The target is a histidine phosphatase family protein from the Terrabacteria group.

Target sequence: MKTIVLMRHAKSDWGAQYESDFQRPLNTRGLRDAPVMAAFLARHKLLPAMVVTSPAQRARVTADYVVREDMFSGELIEDDRIYLASATMLLDVVHDLPEAIDSVMLVGHNPGMEDLISTLSGGVVRMPTAAIASLRLHTDAWADVQPGSAHLQWLVKPKILR

Starting minibinder: MKTTFEQLAADLDKYVEAKYADMEIEGMPLENGEAWLDVDADLDNPDLILIAAELVEDFVAEYGFEAKLRSVTYQGGTAYQSFTIRKKKR

The two are predicted to dock like this:
């Protein structure tokens, strides 16, 4: 039984100096919220076995807080397809996930994250920055995941935890 | 070098941070020159819902964009509004 965990990057700093959208960093609020969310996962034994992140700095730094938790023991991988991804592209990423791993987190961007939740579960929910949603998949393999093949188990956001 | 959308987002974010502690914005550019923009407003102050919509419309218009409301959702004590931002036609 597979679980996909979706995390939206934490709040970014539009006012910072950066050369490209890939380099837009987290702001002070994002740097506060990302570790709070990571600690929540660790405290409740909800850390994924693997993290796949958009290479955008705001997403990668968010993911770094998750994998820095002492109890995290898996891999962190970047996947360029997650950057600016539609739900369809995110589903392609899901289809390529290693079948030996049963719990994977994707760290990425809206609207694709919200759209993927809707595609997989039918639920319409909002993911503010740094929010995390967990979906239980009804397929046995990542390659078999299709629209309607999951249900939303839970969603948590920083405002609830601060 | 910020794009026009990034400058709009920076100006809006600065204004919101200075004036509305219970409101947050985030977004990102999309392919094709459009952009996504989220605005979260605390339900304990329901005026923030209307304020957010007006702010987005006003700010994007100053940069030659228009905002199209994609969704409004109420969840966990917060109103969420999302917009697709695109350049106005000539």
């Amino acid at each position: 039984m597979k679980t996909i965990v979706l995390m939206r990057h934490a709040k970014s700093d539009w006012g910072a100096q950066y050369e490209s959208d890939f380099q837009r960093p987290l702001n002070t609020r994002g740097l506060r919220d990302a570790p709070v969310m990571a600690a929540f996962l660790a405290r409740h034994k909800l850390l994924p076995a693997m993290v796949v992140t958009s290479p955008a700095q705001r997403a990668r730094v968010t993911a770094d807080y998750v994998v820095r938790e002492d109890m995290f023991s898996g891999e962190l991988i970047e996947d360029d397809r997650i950057y600016l991804a539609s739900a369809t592209m995110l589903l392609d990423v899901v289809h390529d996930l290693p079948e030996a791993i049963d719990s994977v987190m994707l760290v990425g961007h809206n609207p694709g994250m919200e759209d993927l939740i809707s595609t997989l579960s039918g639920g319409v929910v909002r993911m503010p920055t740094a929010a995390i949603a967990s979906l239980r998949l009804h397929t046995d393999a990542w390659a078999d995941v299709q629209p309607g093949s999951a249900h939303l188990q839970w969603l948590v956001k920083p405002k609830i935890l601060r | 070098m910020k794009t026009t959308f990034e400058q709009l987002a920076a100006d809006l974010d600065k204004y919101v941070e200075a004036k509305y502690a219970d409101m947050e914005i985030e977004g990102m550019p999309l392919e094709n020159g459009e952009a996504w923009l989220d605005v979260d407003a605390d339900l304990d102050n329901p005026d923030l819902i209307l304020i957010a919509a007006e702010l987005v419309e006003d700010f994007v218009a100053e940069y030659g964009f228009e905002a199209k409301l994609r969704s409004v959702t109420y969840q966990g004590g917060t109103a969420y509004q999302s917009f697709t931002i695109r350049k106005k036609k000539r």

All structures and outcomes here are computed predictions, and none has been checked by experiment.

In the first round, A9W is predicted to underperform the parent sequence, meaning the best design so far, and is dropped. Binder A9, in the first helix, rests against target W14. Tryptophan still touches W14, but binder F5 loses that contact and binder E26 loses a hydrogen bond to the target's S12 backbone. The large ring probably crowds its neighbours.

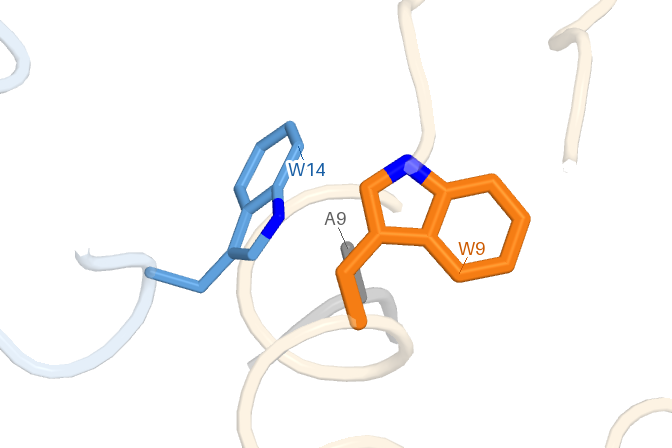
A9W beside target W14, with the old side chain gray, the new one orange and target residues blue. In every panel, a dashed line is a polar contact in that particular model; the text goes by what most predictions agree on, which may be fewer bonds.

Following M28E, the target is expected to be bound better than by the parent sequence, and the substitution is kept. Methionine, on the binder's first strand, lies against target L84 and H109. Glutamate preserves those contacts while adding hydrogen bonds to target H9 and H109 and salt bridges to R24 and R58. A carboxylate appears to suit this basic pocket, despite the like charge of target D21 nearby.

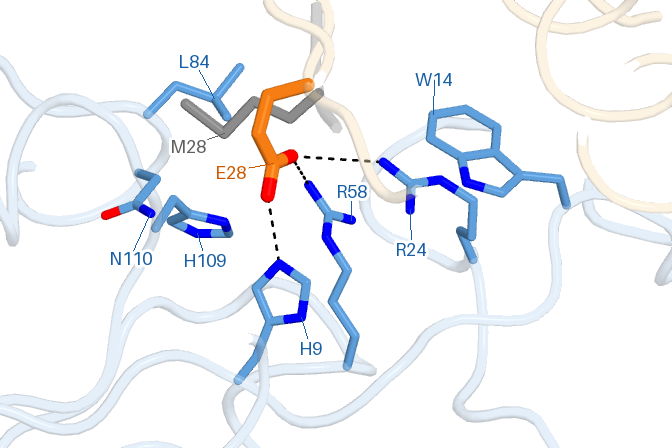
M28E among target H9, R24, R58, L84 and H109.

When D13P is introduced, predicted binding is greatly weakened, so it is discarded. Binder D13 forms a salt bridge with target K11 and touches W14, and proline does neither. Lacking a backbone NH, proline may also distort the first helix, which would explain why binder K2 and E6 lose their hold on target Y18.

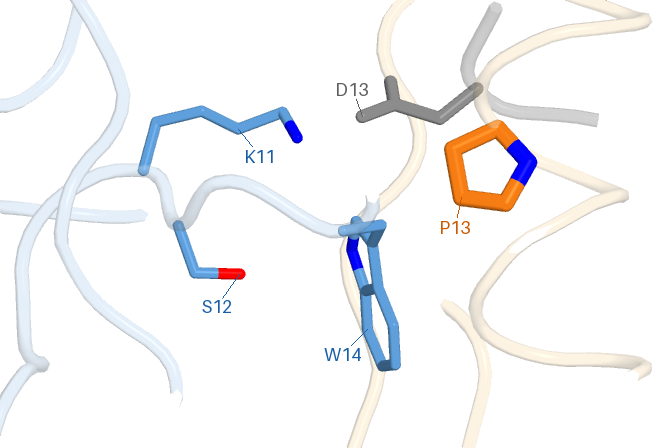
D13P near target K11, S12 and W14.

E26D+G76D sharply weakens modelled binding and is not kept. On the binder's first strand, D26 retains glutamate's hydrogen bonds to target S12 and W14 and its salt bridge to R24, but no longer reaches R8 or H9. In a binder loop, D76 gains a salt bridge to target K157. The lost reach is a plausible cause, though the pair does not isolate it.

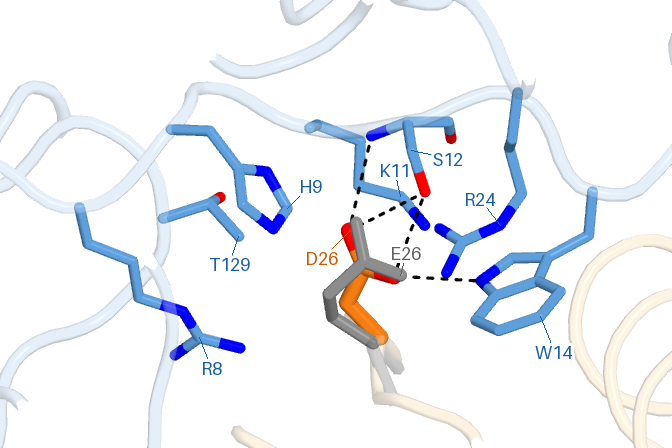
E26D with target R8, H9, S12, W14, R24 and T129.

The thing to know about E28D is that it leaves the predicted interaction about the same, so glutamate stays. Aspartate gives up the hydrogen bonds to target H9 and H109 but still pairs with R24 and R58. This suggests that charge matters more than length at binder position 28.

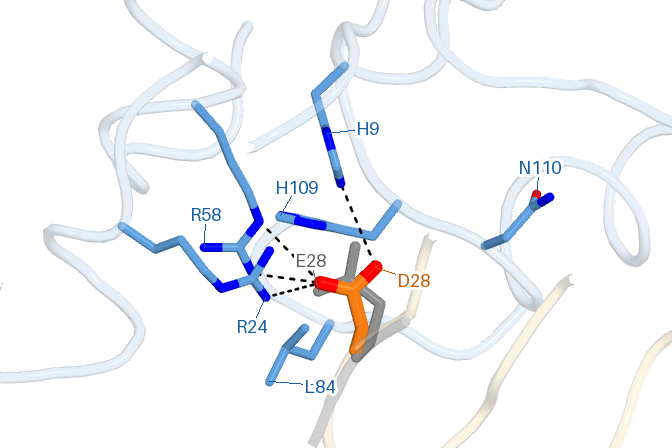
E28D among target H9, R24, R58 and H109.

E6L is computed to fall short of the parent sequence and is set aside. Binder E6, in the first helix, touches target W14 and Y18 but sits near the like-charged D21. Leucine removes that repulsion yet touches only W14, and binder K2 loses its contacts with target A16 and Y18. Holding this target loop may be worth more than relieving the repulsion.

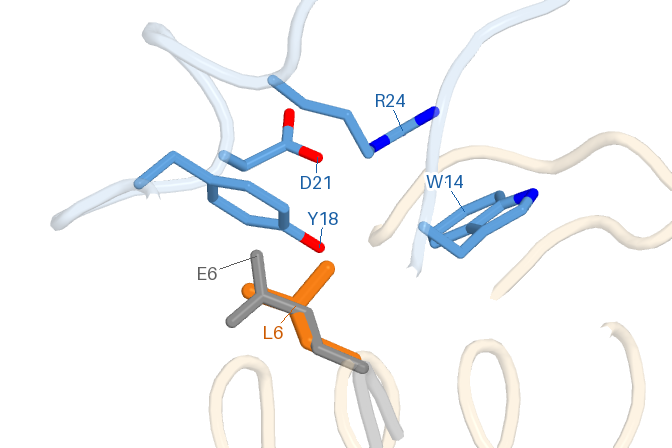
E6L near target W14, Y18 and D21.

With E6Q+E28D+S82R, the target should be bound about as well as before, and the parent sequence stands. Binder Q6 only grazes target W14 and Y18, while D28 again keeps the arginine salt bridges. On the fourth strand, binder R82 pairs with target E114 but approaches the like-charged R126. Gains and losses may cancel.

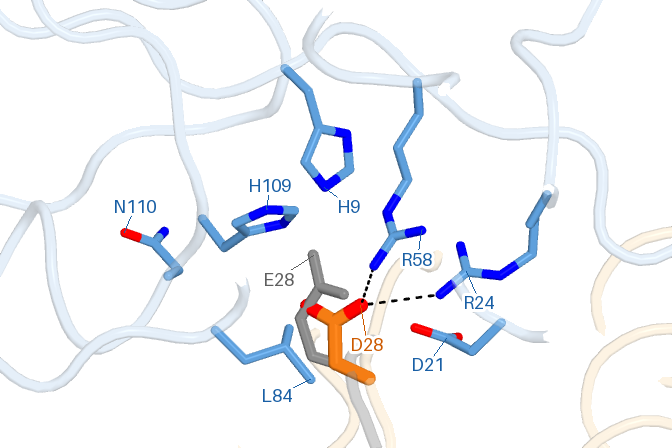
E28D with target H9, D21, R24, R58 and H109.

Introducing K2L+E24M+Y80W weakens predicted binding, and the set is dropped. Binder L2 loses lysine's hydrogen bond to the target's A16 backbone, and M24 loses glutamate's salt bridge to target R29 and hydrogen bond to T129. Binder W80 still covers target R126 and P128 but lacks tyrosine's hydrogen bond to K157. Each sacrifices a polar contact, so none can be singled out.

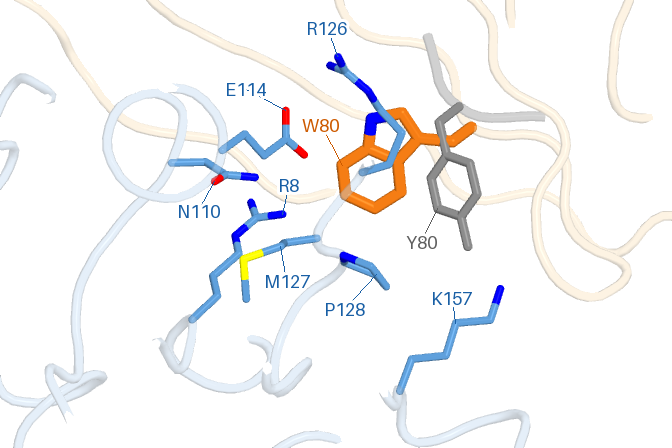
Y80W beside target R126, M127, P128 and K157.

K19N+D40E strengthens binding in the model and joins the parent sequence. Binder position 19, in the first helix, makes no lasting contact with the target as either residue. Position 40, on the second strand, only brushes target P128 before and after. The contacts do not explain this gain.

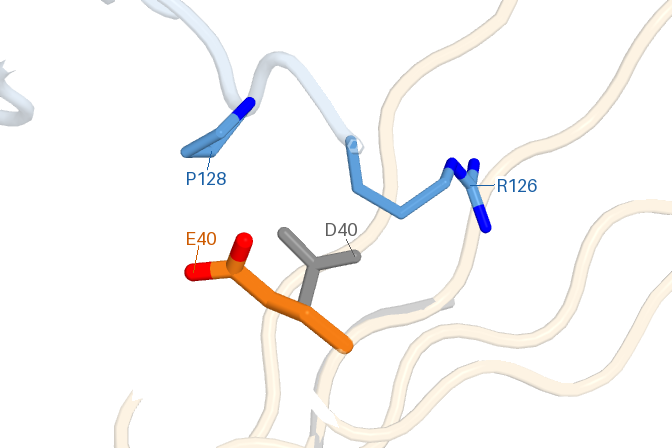
D40E near target R126 and P128.

The main point about E26F+D42S is that it greatly weakens the predicted interaction, so it is discarded. Phenylalanine lies against target R8, P128 and T129, but cannot reproduce the bonds binder E26 makes to target S12, W14 and R24. Binder S42, on the second strand, also gives up a salt bridge to target K159. Both changes remove an acid facing a basic residue, and either could contribute.

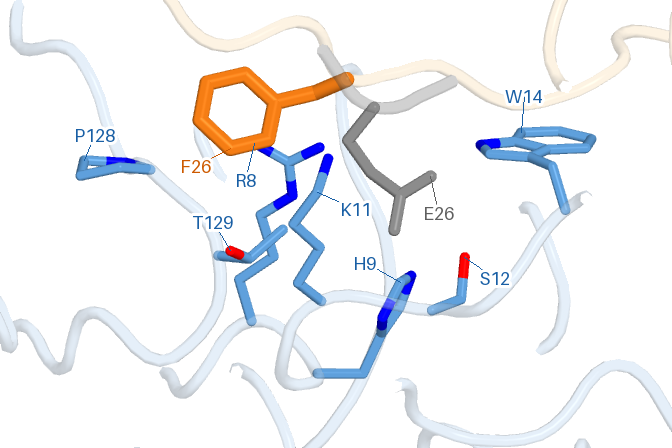
E26F among target R8, S12, W14, P128 and T129.

D47E+A79L is expected to underperform the parent sequence and is left behind. Neither binder position, in the second helix and fourth strand respectively, contacts the target before or after. Binder E26 loses contact with target R8, and binder S82 loses a hydrogen bond to target R126, so any effect is presumably indirect.

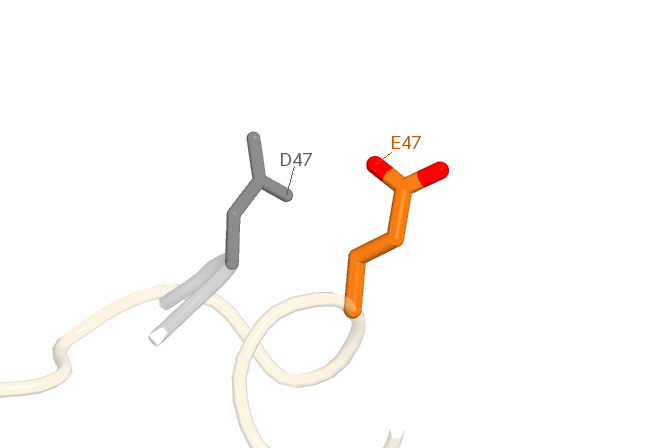
D47E, with the old binder laid onto the new pose and no target residue close enough to draw.

Following K14A+L55I, predicted binding is about as good as that of the parent sequence, which is retained. Both positions lie in binder helices, out of contact with the target. Elsewhere, binder E17 trades a hydrogen bond to target N27 for a salt bridge to R29, apparently an even exchange.

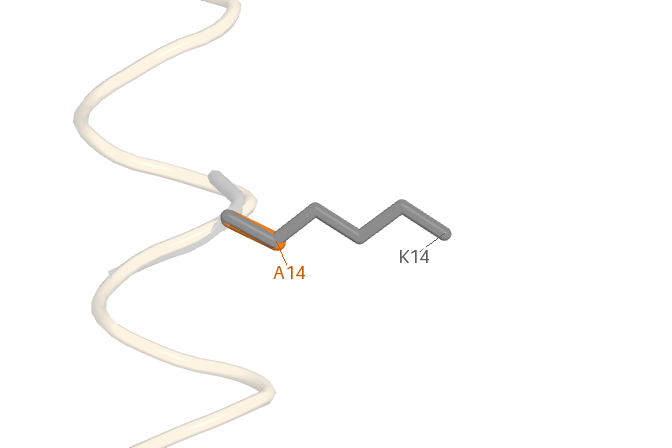
K14A, with no target residue close enough to draw.

When K14A+V72E is introduced, modelled binding improves, and both are carried forward. Neither A14 nor E72, on the binder's third strand, touches the target. Binder E26 regains a salt bridge to target K11, while binder D38 loses one to R126. A more negative binder may suit this basic surface, and the previous round hints that V72E matters, but it is not tested alone.

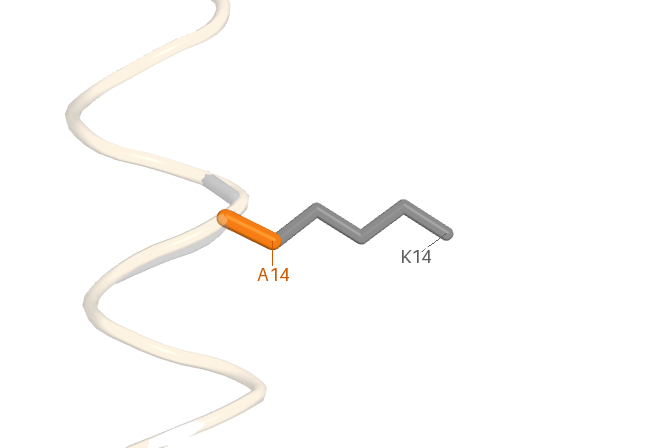
K14A, shown without target residues because none lies close enough.

K2Q+Q75M weakens predicted binding and is dropped. Binder K2 hydrogen-bonds to the backbone of target W14 and A16 and rests against Y18. Binder Q75, on the third strand, touches target V125 and R126 and hydrogen-bonds to the R126 backbone. Neither replacement keeps a stable contact, so separate anchors are lost together.

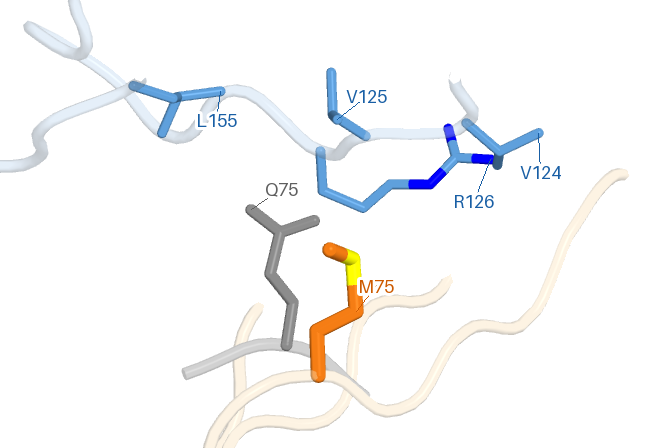
Q75M near target V124, V125, R126 and L155.

What matters about L8M+G76D+F83Y is that it strengthens the computed interaction, so it enters the parent sequence. Binder positions 8 and 83 stay out of contact with the target. Binder D76 only skims target K157 and I160, without the salt bridge seen earlier. The contacts offer no clear explanation, and the credit belongs to the set.

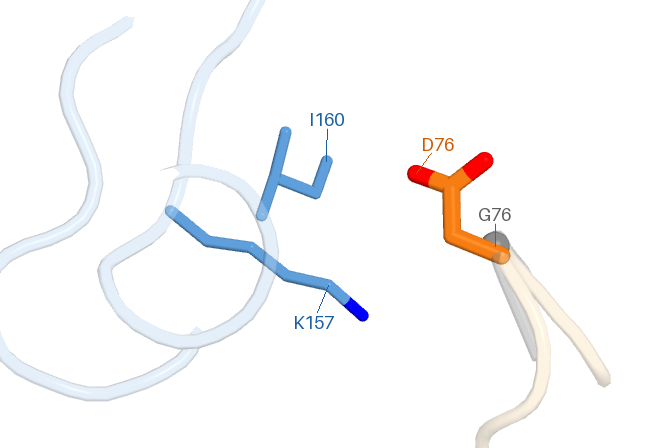
G76D beside target K157 and I160.

E26D+D76G is predicted to do worse than the parent sequence and is not kept. Binder D26 again fails to reach target R8 and H9, and here loses the salt bridge to K11, while G76 only brushes target K157. E26D has now accompanied a decline with either residue at position 76, which suggests that glutamate's length matters.

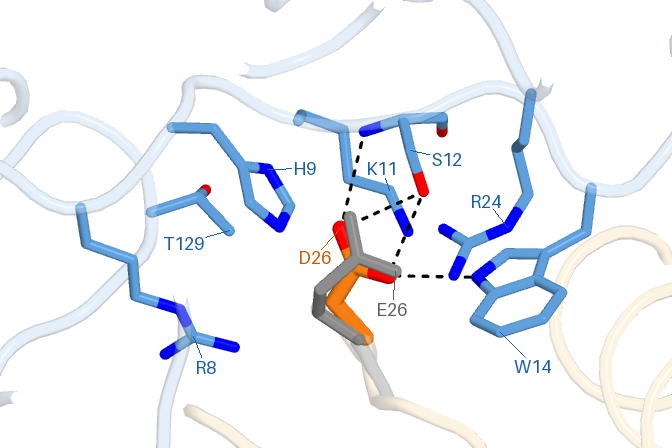
E26D with target R8, H9, K11, S12, R24 and T129.

Following G27P, the target is expected to be bound far worse, and glycine stays. The backbone of binder G27 hydrogen-bonds to target R24. Proline loses that bond and touches target W14 instead, while binder D13 slips off W14 and binder E24 off target K11. Its rigid ring probably disturbs the strand between E26 and E28.

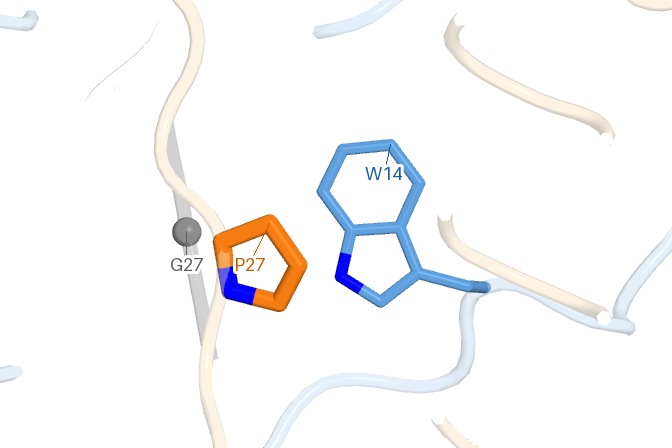
G27P beside target W14.

The best design carries L8M+K14A+K19N+M28E+D40E+V72E+G76D+F83Y. It is predicted to bind far better than the starting minibinder, with a confidently modelled interface.

Final sequence: MKTTFEQMAADLDAYVEANYADMEIEGEPLENGEAWLDVEADLDNPDLILIAAELVEDFVAEYGFEAKLRSETYQDGTAYQSYTIRKKKR

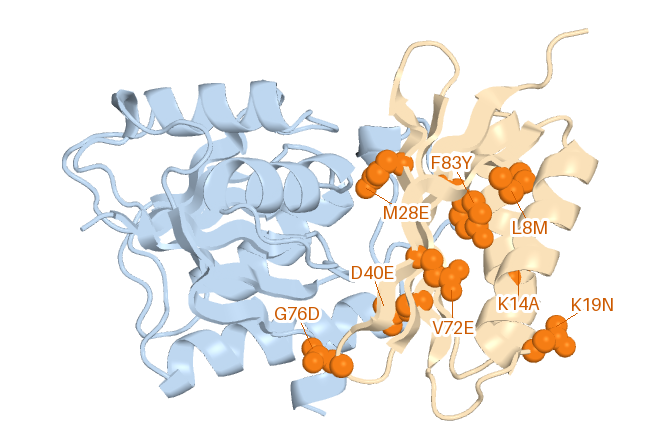
The final complex, with the target pale blue, the binder pale orange and side chains that differ from the start as orange spheres.

The predictions favor an acidic first strand laid into this target's basic pocket. Binder position 28 wants a carboxylate, of either length, facing target R24 and R58. Position 26 appears to need glutamate, which reaches target R8 and H9 while bonding to K11, S12, W14 and R24. Glycine between them preserves a backbone bond to target R24, and binder E24 pairs with target R29.

Around target W14 and Y18, the models favor an unbroken first helix with small A9, acidic D13 and glutamate or perhaps glutamine at position 6, preceded by K2. Near target R126, P128 and K157, the favored designs keep the hydrogen-bonding Q75 and Y80, and binder E40 pairs with target K159, although these positions are never varied alone.

The predictions argue against proline at binder positions 13 and 27, bulk at position 9, and greasy replacements for side chains that make polar contacts. Several gains come from sets with little direct contact, so they offer no firm rule for any single position.